The starting design is an 86-residue minibinder that lays two helices against glutamyl-Q tRNA(Asp) synthetase from Pseudomonadota.

Target sequence: MAYRGRFAPSPTGPLHFGSLVAALASWLDARAHDGTWLVRIEDIDPLREAPGAAQRILNTLAAHRLVPDELPWYQSQRSEAYDAALAQLRQAGRLYPCPCSRSELNAHGGQHPRHCRERPDWNQPEPFALRFPVEAHDGHWYDRVLGEQPLRLVREKDDAVLRRKEGFYAYHLAVVVDDIAQGINQVVRGQDLADLTPTHLCLYDALEETPPTYLHFPVVCNERGQKLSKQAGASAIDDTMAPRNISQALTALAHRPPGNLNEGPVEKQLEWAVSHWDPDRLRRA

Starting design: GDMRLEFEVNGKRFVATFDKRRGTIELRDENGEVLLTLRLKKRVQENAEKAMELIAQLTRFAESIPDPEERKRLYEYIGSQLQRRY

Predicted starting complex, target first:
Amino acid sequence: MAYRGRFAPSPTGPLHFGSLVAALASWLDARAHDGTWLVRIEDIDPLREAPGAAQRILNTLAAHRLVPDELPWYQSQRSEAYDAALAQLRQAGRLYPCPCSRSELNAHGGQHPRHCRERPDWNQPEPFALRFPVEAHDGHWYDRVLGEQPLRLVREKDDAVLRRKEGFYAYHLAVVVDDIAQGINQVVRGQDLADLTPTHLCLYDALEETPPTYLHFPVVCNERGQKLSKQAGASAIDDTMAPRNISQALTALAHRPPGNLNEGPVEKQLEWAVSHWDPDRLRRA
Amino acid sequence: GDMRLEFEVNGKRFVATFDKRRGTIELRDENGEVLLTLRLKKRVQENAEKAMELIAQLTRFAESIPDPEERKRLYEYIGSQLQRRY
């Protein structure tokens, strides 16, 4: 099967350095396999969307020569696919309505005081969330960087929300449905998302689809091991500094380019990076 | 058949055309100069319209680059990257 991978940012603001590293890692892995690399704008929560962020993200990718192979998708245009998947899960007995609040569940150790899973009431008035029931698992999954990982879920406690009470589709549903629809067979993302993989694997199984192979690269850190997330002081990528941004992102991925490539051009930095891409280096962060 | 997509960026006109006989997409500026060429494999020619839309989107960014020589290199790079897929 031909390699199909993607970068799937949420348009909550312009790209920051950690997001650029994610885009670059997924792009490099695709190009090293002569594969397809896609971009999907995950604009499923209009309350969190920043005006103009999607276009700014696409502009930053282009400035860094990370060119998508197909027209980018927008999840805001995909509600029919998400509703179809929810209907499929409901028909299979793999969906239940849940009016419990987050604070209410936390107060009960993650258990549902209304017994939503055991006594689903589809006739109750809105609002209610739609949850995906999981069973206890004692299995494994394999990550190309992390190696063998436990597939561990706790019945009821780990029953993920697929549609929020407000009617917004949850990340878990949208990411799996659209990765299936786009034929994604390789998912490259930060290790901060690795713990979501068991839920996603169970969703693939419930939807009767083959899951992708996963690669979770290390969280981006400074030279002292501190995370470079969107905590205090994080700033948008400066597109006029693309060669330096790429050199820094490659270094963060344990692929420090030769000194003569530190200032670009970006095309040559990427050419070098593709030919030297070795995911095994990501294990020794 | 043949397809044509006209669009405007920063007051400049661009035309992307698909020639079914040759299986090629060409992007031209307002002076008729070819900025990039994409030769579609037979099995993906049904995707010609979406490829032209992607090219139009990428043209909007390329035309924000003020240096003509850098802009030319970007068009060549875009063509080479899309050619891997098509």

All structures here are computer models, and all binding effects are predicted from them, not measured.

On binder helix 1, Leu54 rests along the target's Pro68–Leu71 loop stretch, and Phe61 meets target Ala62 and Ala63. On helix 2, Glu70, Leu74 and Tyr77 gather around target Arg65, while Gln81, Arg84 and Arg85 reach target Arg31, Asp34 and Thr36.

## Design 1

True or false: Tyr77→Trp makes the design a weaker binder.

Prediction: False, it becomes stronger, and this is now the working design. Both rings hydrogen-bond to the backbone of target Arg65, but tryptophan trades target Val67 for Trp27, Leu270 and Glu271. Its larger surface probably covers this partly nonpolar patch better.

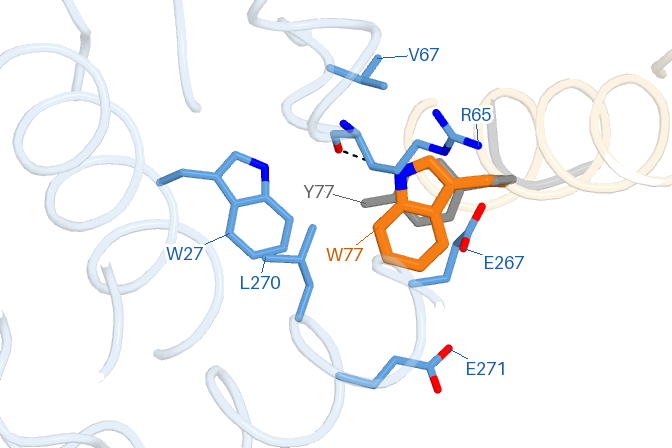
Tyr77→Trp near target Trp27, Arg65 and Leu270, with the old side chain gray, the new orange and target residues blue. These views use one predicted model apiece and draw its polar contacts as dashes; the text follows the consensus of the predictions, so the two can differ.

## Design 2

Does Trp77→His + Arg84→His + Arg85→Thr bring stronger binding than the working design's?

Prediction: No, binding weakens greatly. His77 keeps the backbone hydrogen bond but loses target Trp27, Leu270 and Glu271. Both arginines' salt bridges to target Asp34 disappear, with His84 hydrogen-bonding to that residue and Thr85 to target Asp69. Any of these changes could contribute.

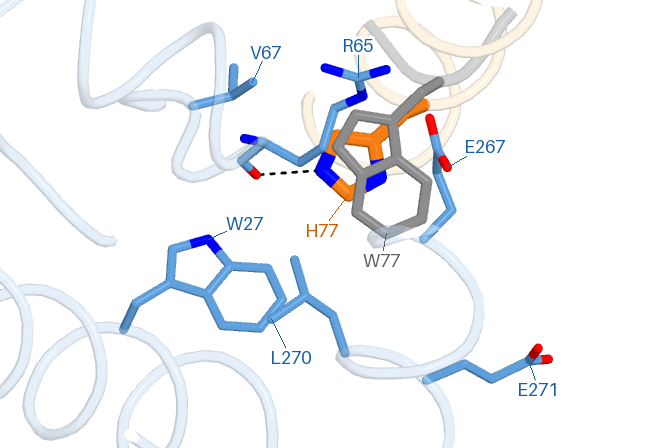
Trp77→His beside target Trp27, Arg65 and Glu267.

## Design 3

Would you expect Gln57→Arg to destabilise the complex?

Prediction: Yes, it is likely destabilised. On helix 1, glutamine grazes target Leu58, Leu71 and Pro72, whereas arginine settles against Leu71 alone. A full charge may suit this nonpolar patch poorly.

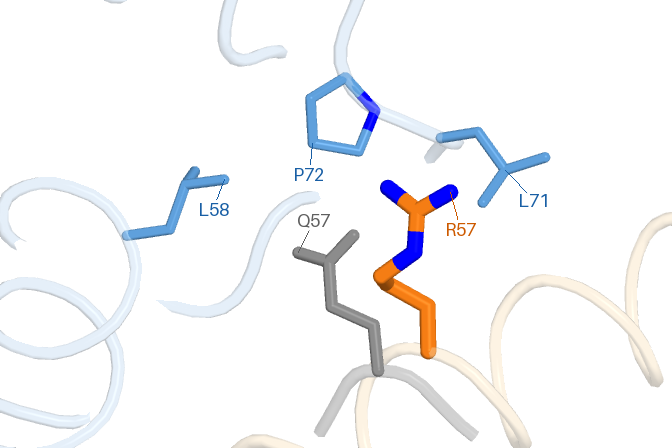
Gln57→Arg with target Leu58, Leu71 and Pro72.

## Design 4

How would Glu53→Met + Gln57→His + Arg85→Gln change engagement with the target?

Prediction: It strengthens engagement, and all three mutations join the working design. Met53 touches target Leu71 as glutamate did, and His57 lies against target Leu71 and Pro72. Gln85 gives up the salt bridge to target Asp34, but hydrogen-bonds to target Thr36 and removes a positive charge near target Arg31. No single mutation can take the credit.

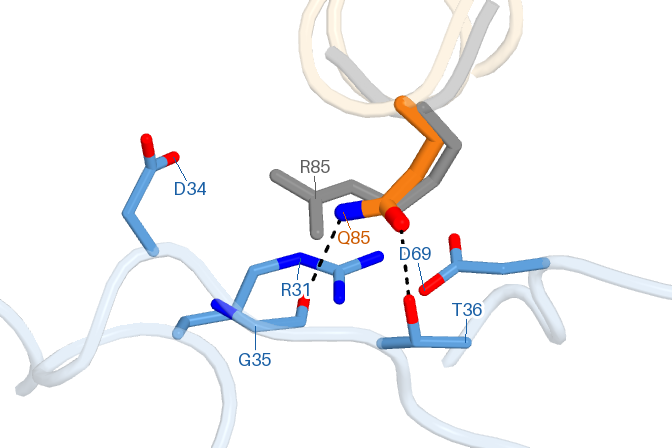
Arg85→Gln among target Arg31, Asp34 and Thr36.

## Design 5

What is the binding outcome of Glu70→Trp?

Prediction: A large reduction. Binder Glu70 forms a salt bridge with target Arg65, which neutral tryptophan cannot do. That loss is a plausible cause, though the mutant cannot be placed reliably on the target.

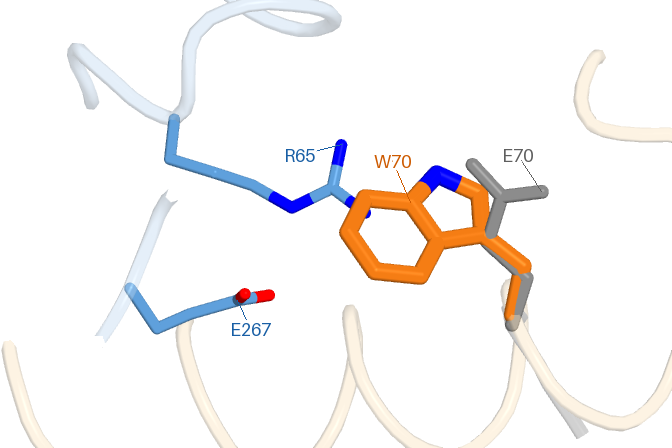
Glu70→Trp overlaid on the earlier pose, near target Arg65 and Glu267.

## Design 6

True or false: Leu58→Arg weakens the binder's hold on the target.

Prediction: True, it becomes much weaker. This helix 1 leucine nestles against target Val67 and Pro68. Arginine adds a hydrogen bond to that proline's backbone and a salt bridge to target Asp69, yet binder Gln85 loses its hydrogen bonds to target Gly35 and Thr36. The new bonds apparently fail to repay the disruption.

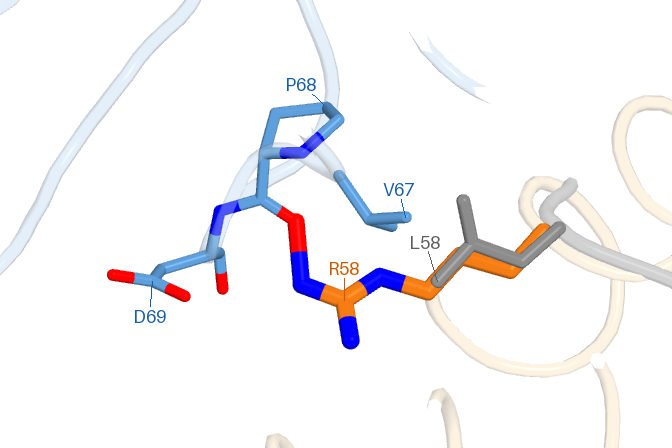
Leu58→Arg against target Val67, Pro68 and Asp69.

## Design 7

Does Leu54→Lys + Arg73→Ala + Arg84→Lys give tighter binding than the working design's?

Prediction: No, binding weakens sharply. Leu54 lies against target Asp69 and Glu70, but lysine only brushes Asp69. Ala73 removes a like charge near target Arg65, while Lys84 loses target Arg31 and Asp34. The whole binder shifts, obscuring each mutation's share.

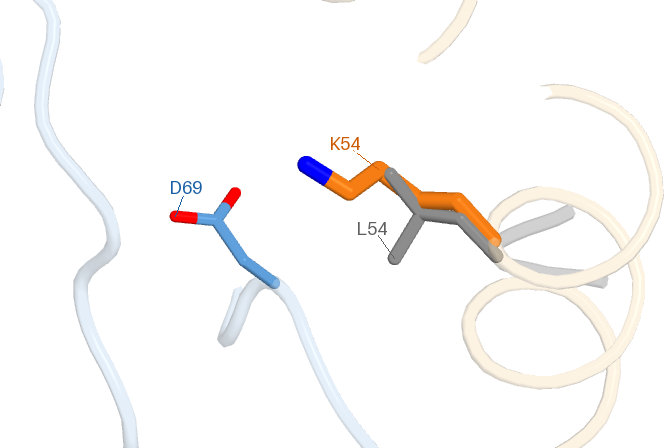
Leu54→Lys near target Asp69, with the old binder overlaid on the new pose.

## Design 8

Would you expect Leu54→Lys + His57→Lys + Arg60→Lys to destabilise the complex?

Prediction: Yes, it is likely far less stable. Lys54 again just skims target Asp69, and Lys57 loses target Leu71 and Pro72. The binder moves, and position 60, previously free, meets that leucine. Lys54, shared with Design 7, is suspect but is not tested alone.

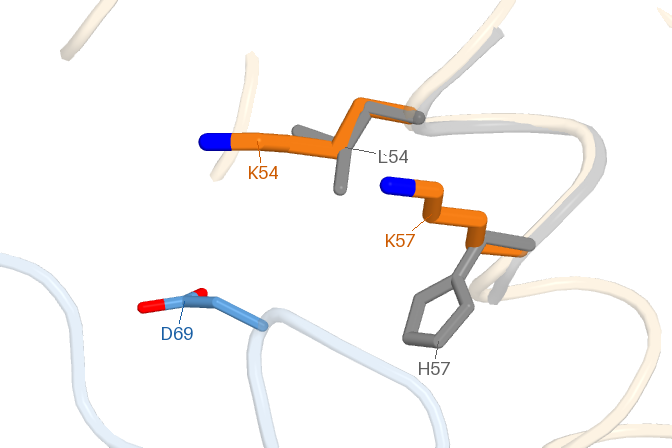
Leu54→Lys + His57→Lys near target Asp69, with the old binder overlaid on the new pose.

## Design 9

How would Trp77→His alone change engagement?

Prediction: It weakens engagement. The hydrogen bond to the backbone of target Arg65 survives, but contact with target Trp27, Leu270 and Glu271 goes. Since tyrosine, histidine and tryptophan all make that bond, tryptophan's advantage probably lies in its reach.

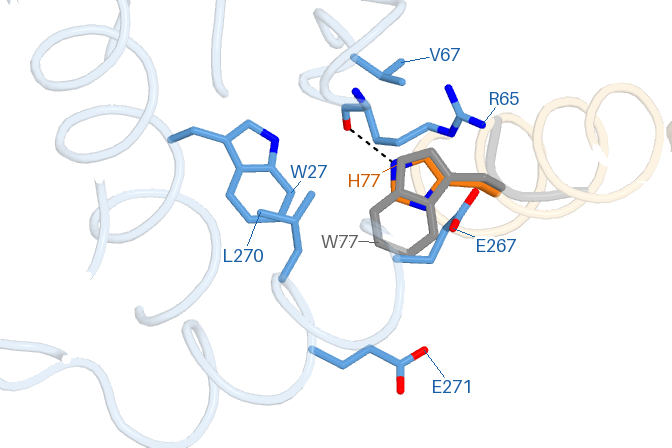
Trp77→His with target Trp27, Arg65, Leu270 and Glu271.

## Design 10

What is the binding outcome of Arg60→Trp + Glu70→Tyr + Tyr86→Gln?

Prediction: A steep reduction. Beforehand, Arg60 has no lasting partner, Glu70 pairs with target Arg65, and the terminal Tyr86 hydrogen-bonds to the backbone of target Asp69. The mutant's placement is too uncertain to reveal new contacts, but losing the glutamate echoes Design 5.

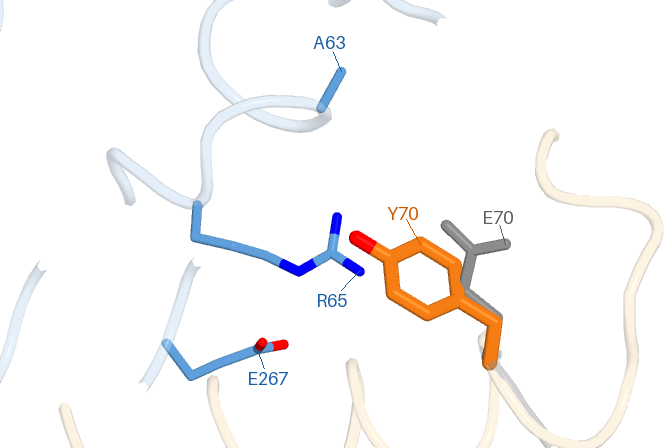
Glu70→Tyr overlaid on the earlier pose, near target Ala63, Arg65 and Glu267.

## Design 11

True or false: Arg84→Asp makes the design a weaker binder.

Prediction: False; binding barely shifts, and the working design keeps Arg84. Arginine touches target Arg31 and forms a salt bridge with target Asp34, while aspartate holds neither. Repulsion between the two arginines may offset the bridge's value.

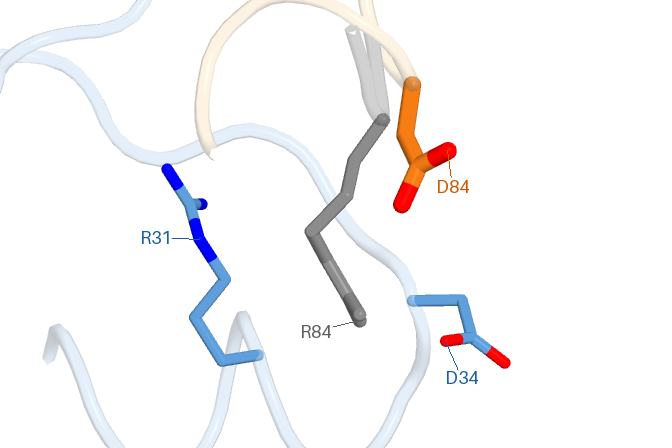
Arg84→Asp beside target Arg31 and Asp34.

## Design 12

Does Ile78→Lys bring stronger binding than the working design's?

Prediction: No, binding becomes far weaker. Either side chain only grazes target Val67 from helix 2, so the contacts do not explain this. Lysine may put a charge in a sheltered, nonpolar space.

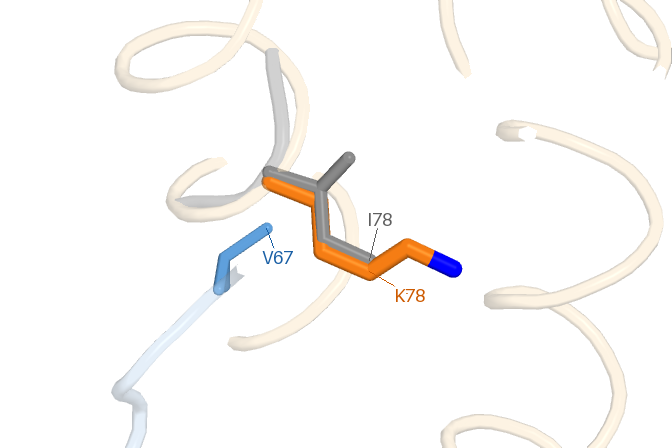
Ile78→Lys next to target Val67.

## Design 13

Would you expect Phe61→Tyr to destabilise the complex?

Prediction: No, stability likely stays about the same, and Phe61 remains. Both rings lean on target Asn59 and Ala62. Tyrosine exchanges target Leu58 for Ala63, seemingly an even trade.

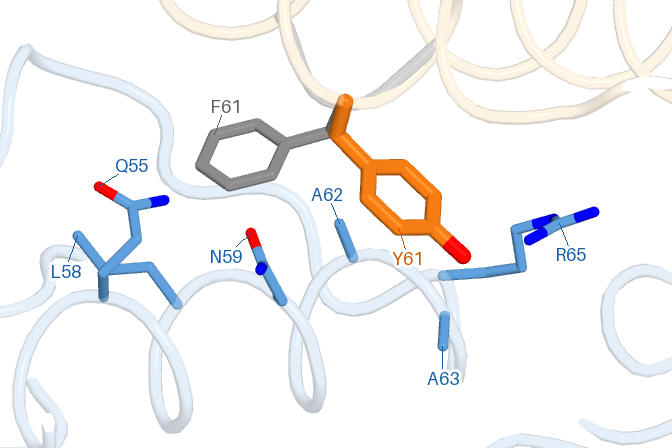
Phe61→Tyr facing target Leu58, Asn59, Ala62 and Ala63.

## Design 14

How would Phe61→Asn change engagement?

Prediction: It strengthens engagement, and Asn61 enters the working design. Asparagine keeps contact with target Leu58, Asn59 and Ala62 and adds a hydrogen bond to Asn59. Binder Ser64 and Leu74 also reach this target helix, although binder Met53 leaves target Leu71. The small amide may allow a closer fit than either ring.

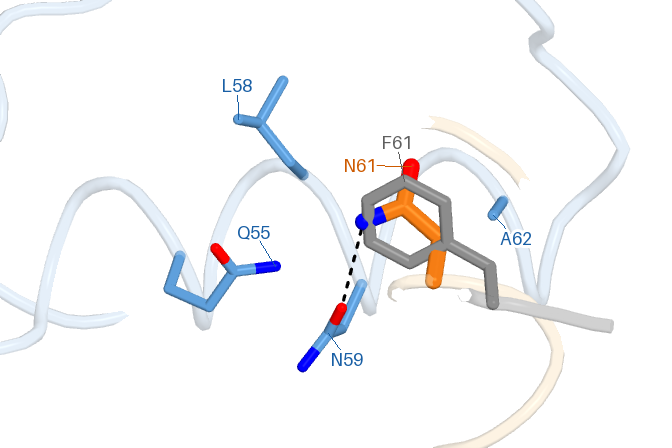
Phe61→Asn facing target Leu58, Asn59 and Ala62.

## Design 15

What is the binding outcome of Leu58→Val + Glu70→Arg + Arg73→Ala?

Prediction: A large reduction. The mutations shorten the side chain covering target Val67 and Pro68, reverse the charge facing target Arg65, and remove Arg73, which now pairs with target Glu267. No dependable bound arrangement emerges, so the cause remains uncertain.

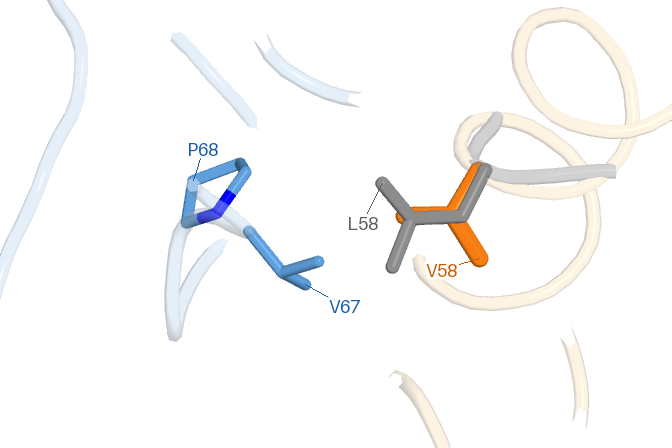
Leu58→Val overlaid on the earlier pose, near target Val67 and Pro68.

## What the target wants

Design 14 is the best overall, with a confidently modelled interface and much stronger predicted binding than the start. It carries Glu53→Met + Gln57→His + Phe61→Asn + Tyr77→Trp + Arg85→Gln.

Final sequence: GDMRLEFEVNGKRFVATFDKRRGTIELRDENGEVLLTLRLKKRVQENAEKAMMLIAHLTRNAESIPDPEERKRLYEWIGSQLQRQY

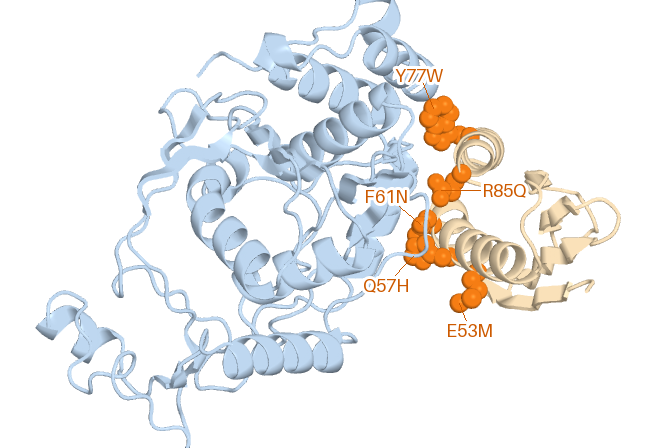
The final complex, with the target pale blue, the binder pale orange and mutated side chains as orange spheres.

On binder helix 2, the predictions favor a broad aromatic at 77, reaching target Trp27 and Leu270, and glutamate at 70, opposite target Arg65. On helix 1, they favor leucines at 54 and 58 along the target loop and a small hydrogen-bonding amide at 61. Met53, His57 and Gln85 are supported only as a group, while position 84 tolerates either charge.

The predictions argue against replacing binder Glu70, shrinking Trp77, or putting positive charges at binder positions 57, 58, 78 and probably 54, even where a target acid lies within reach.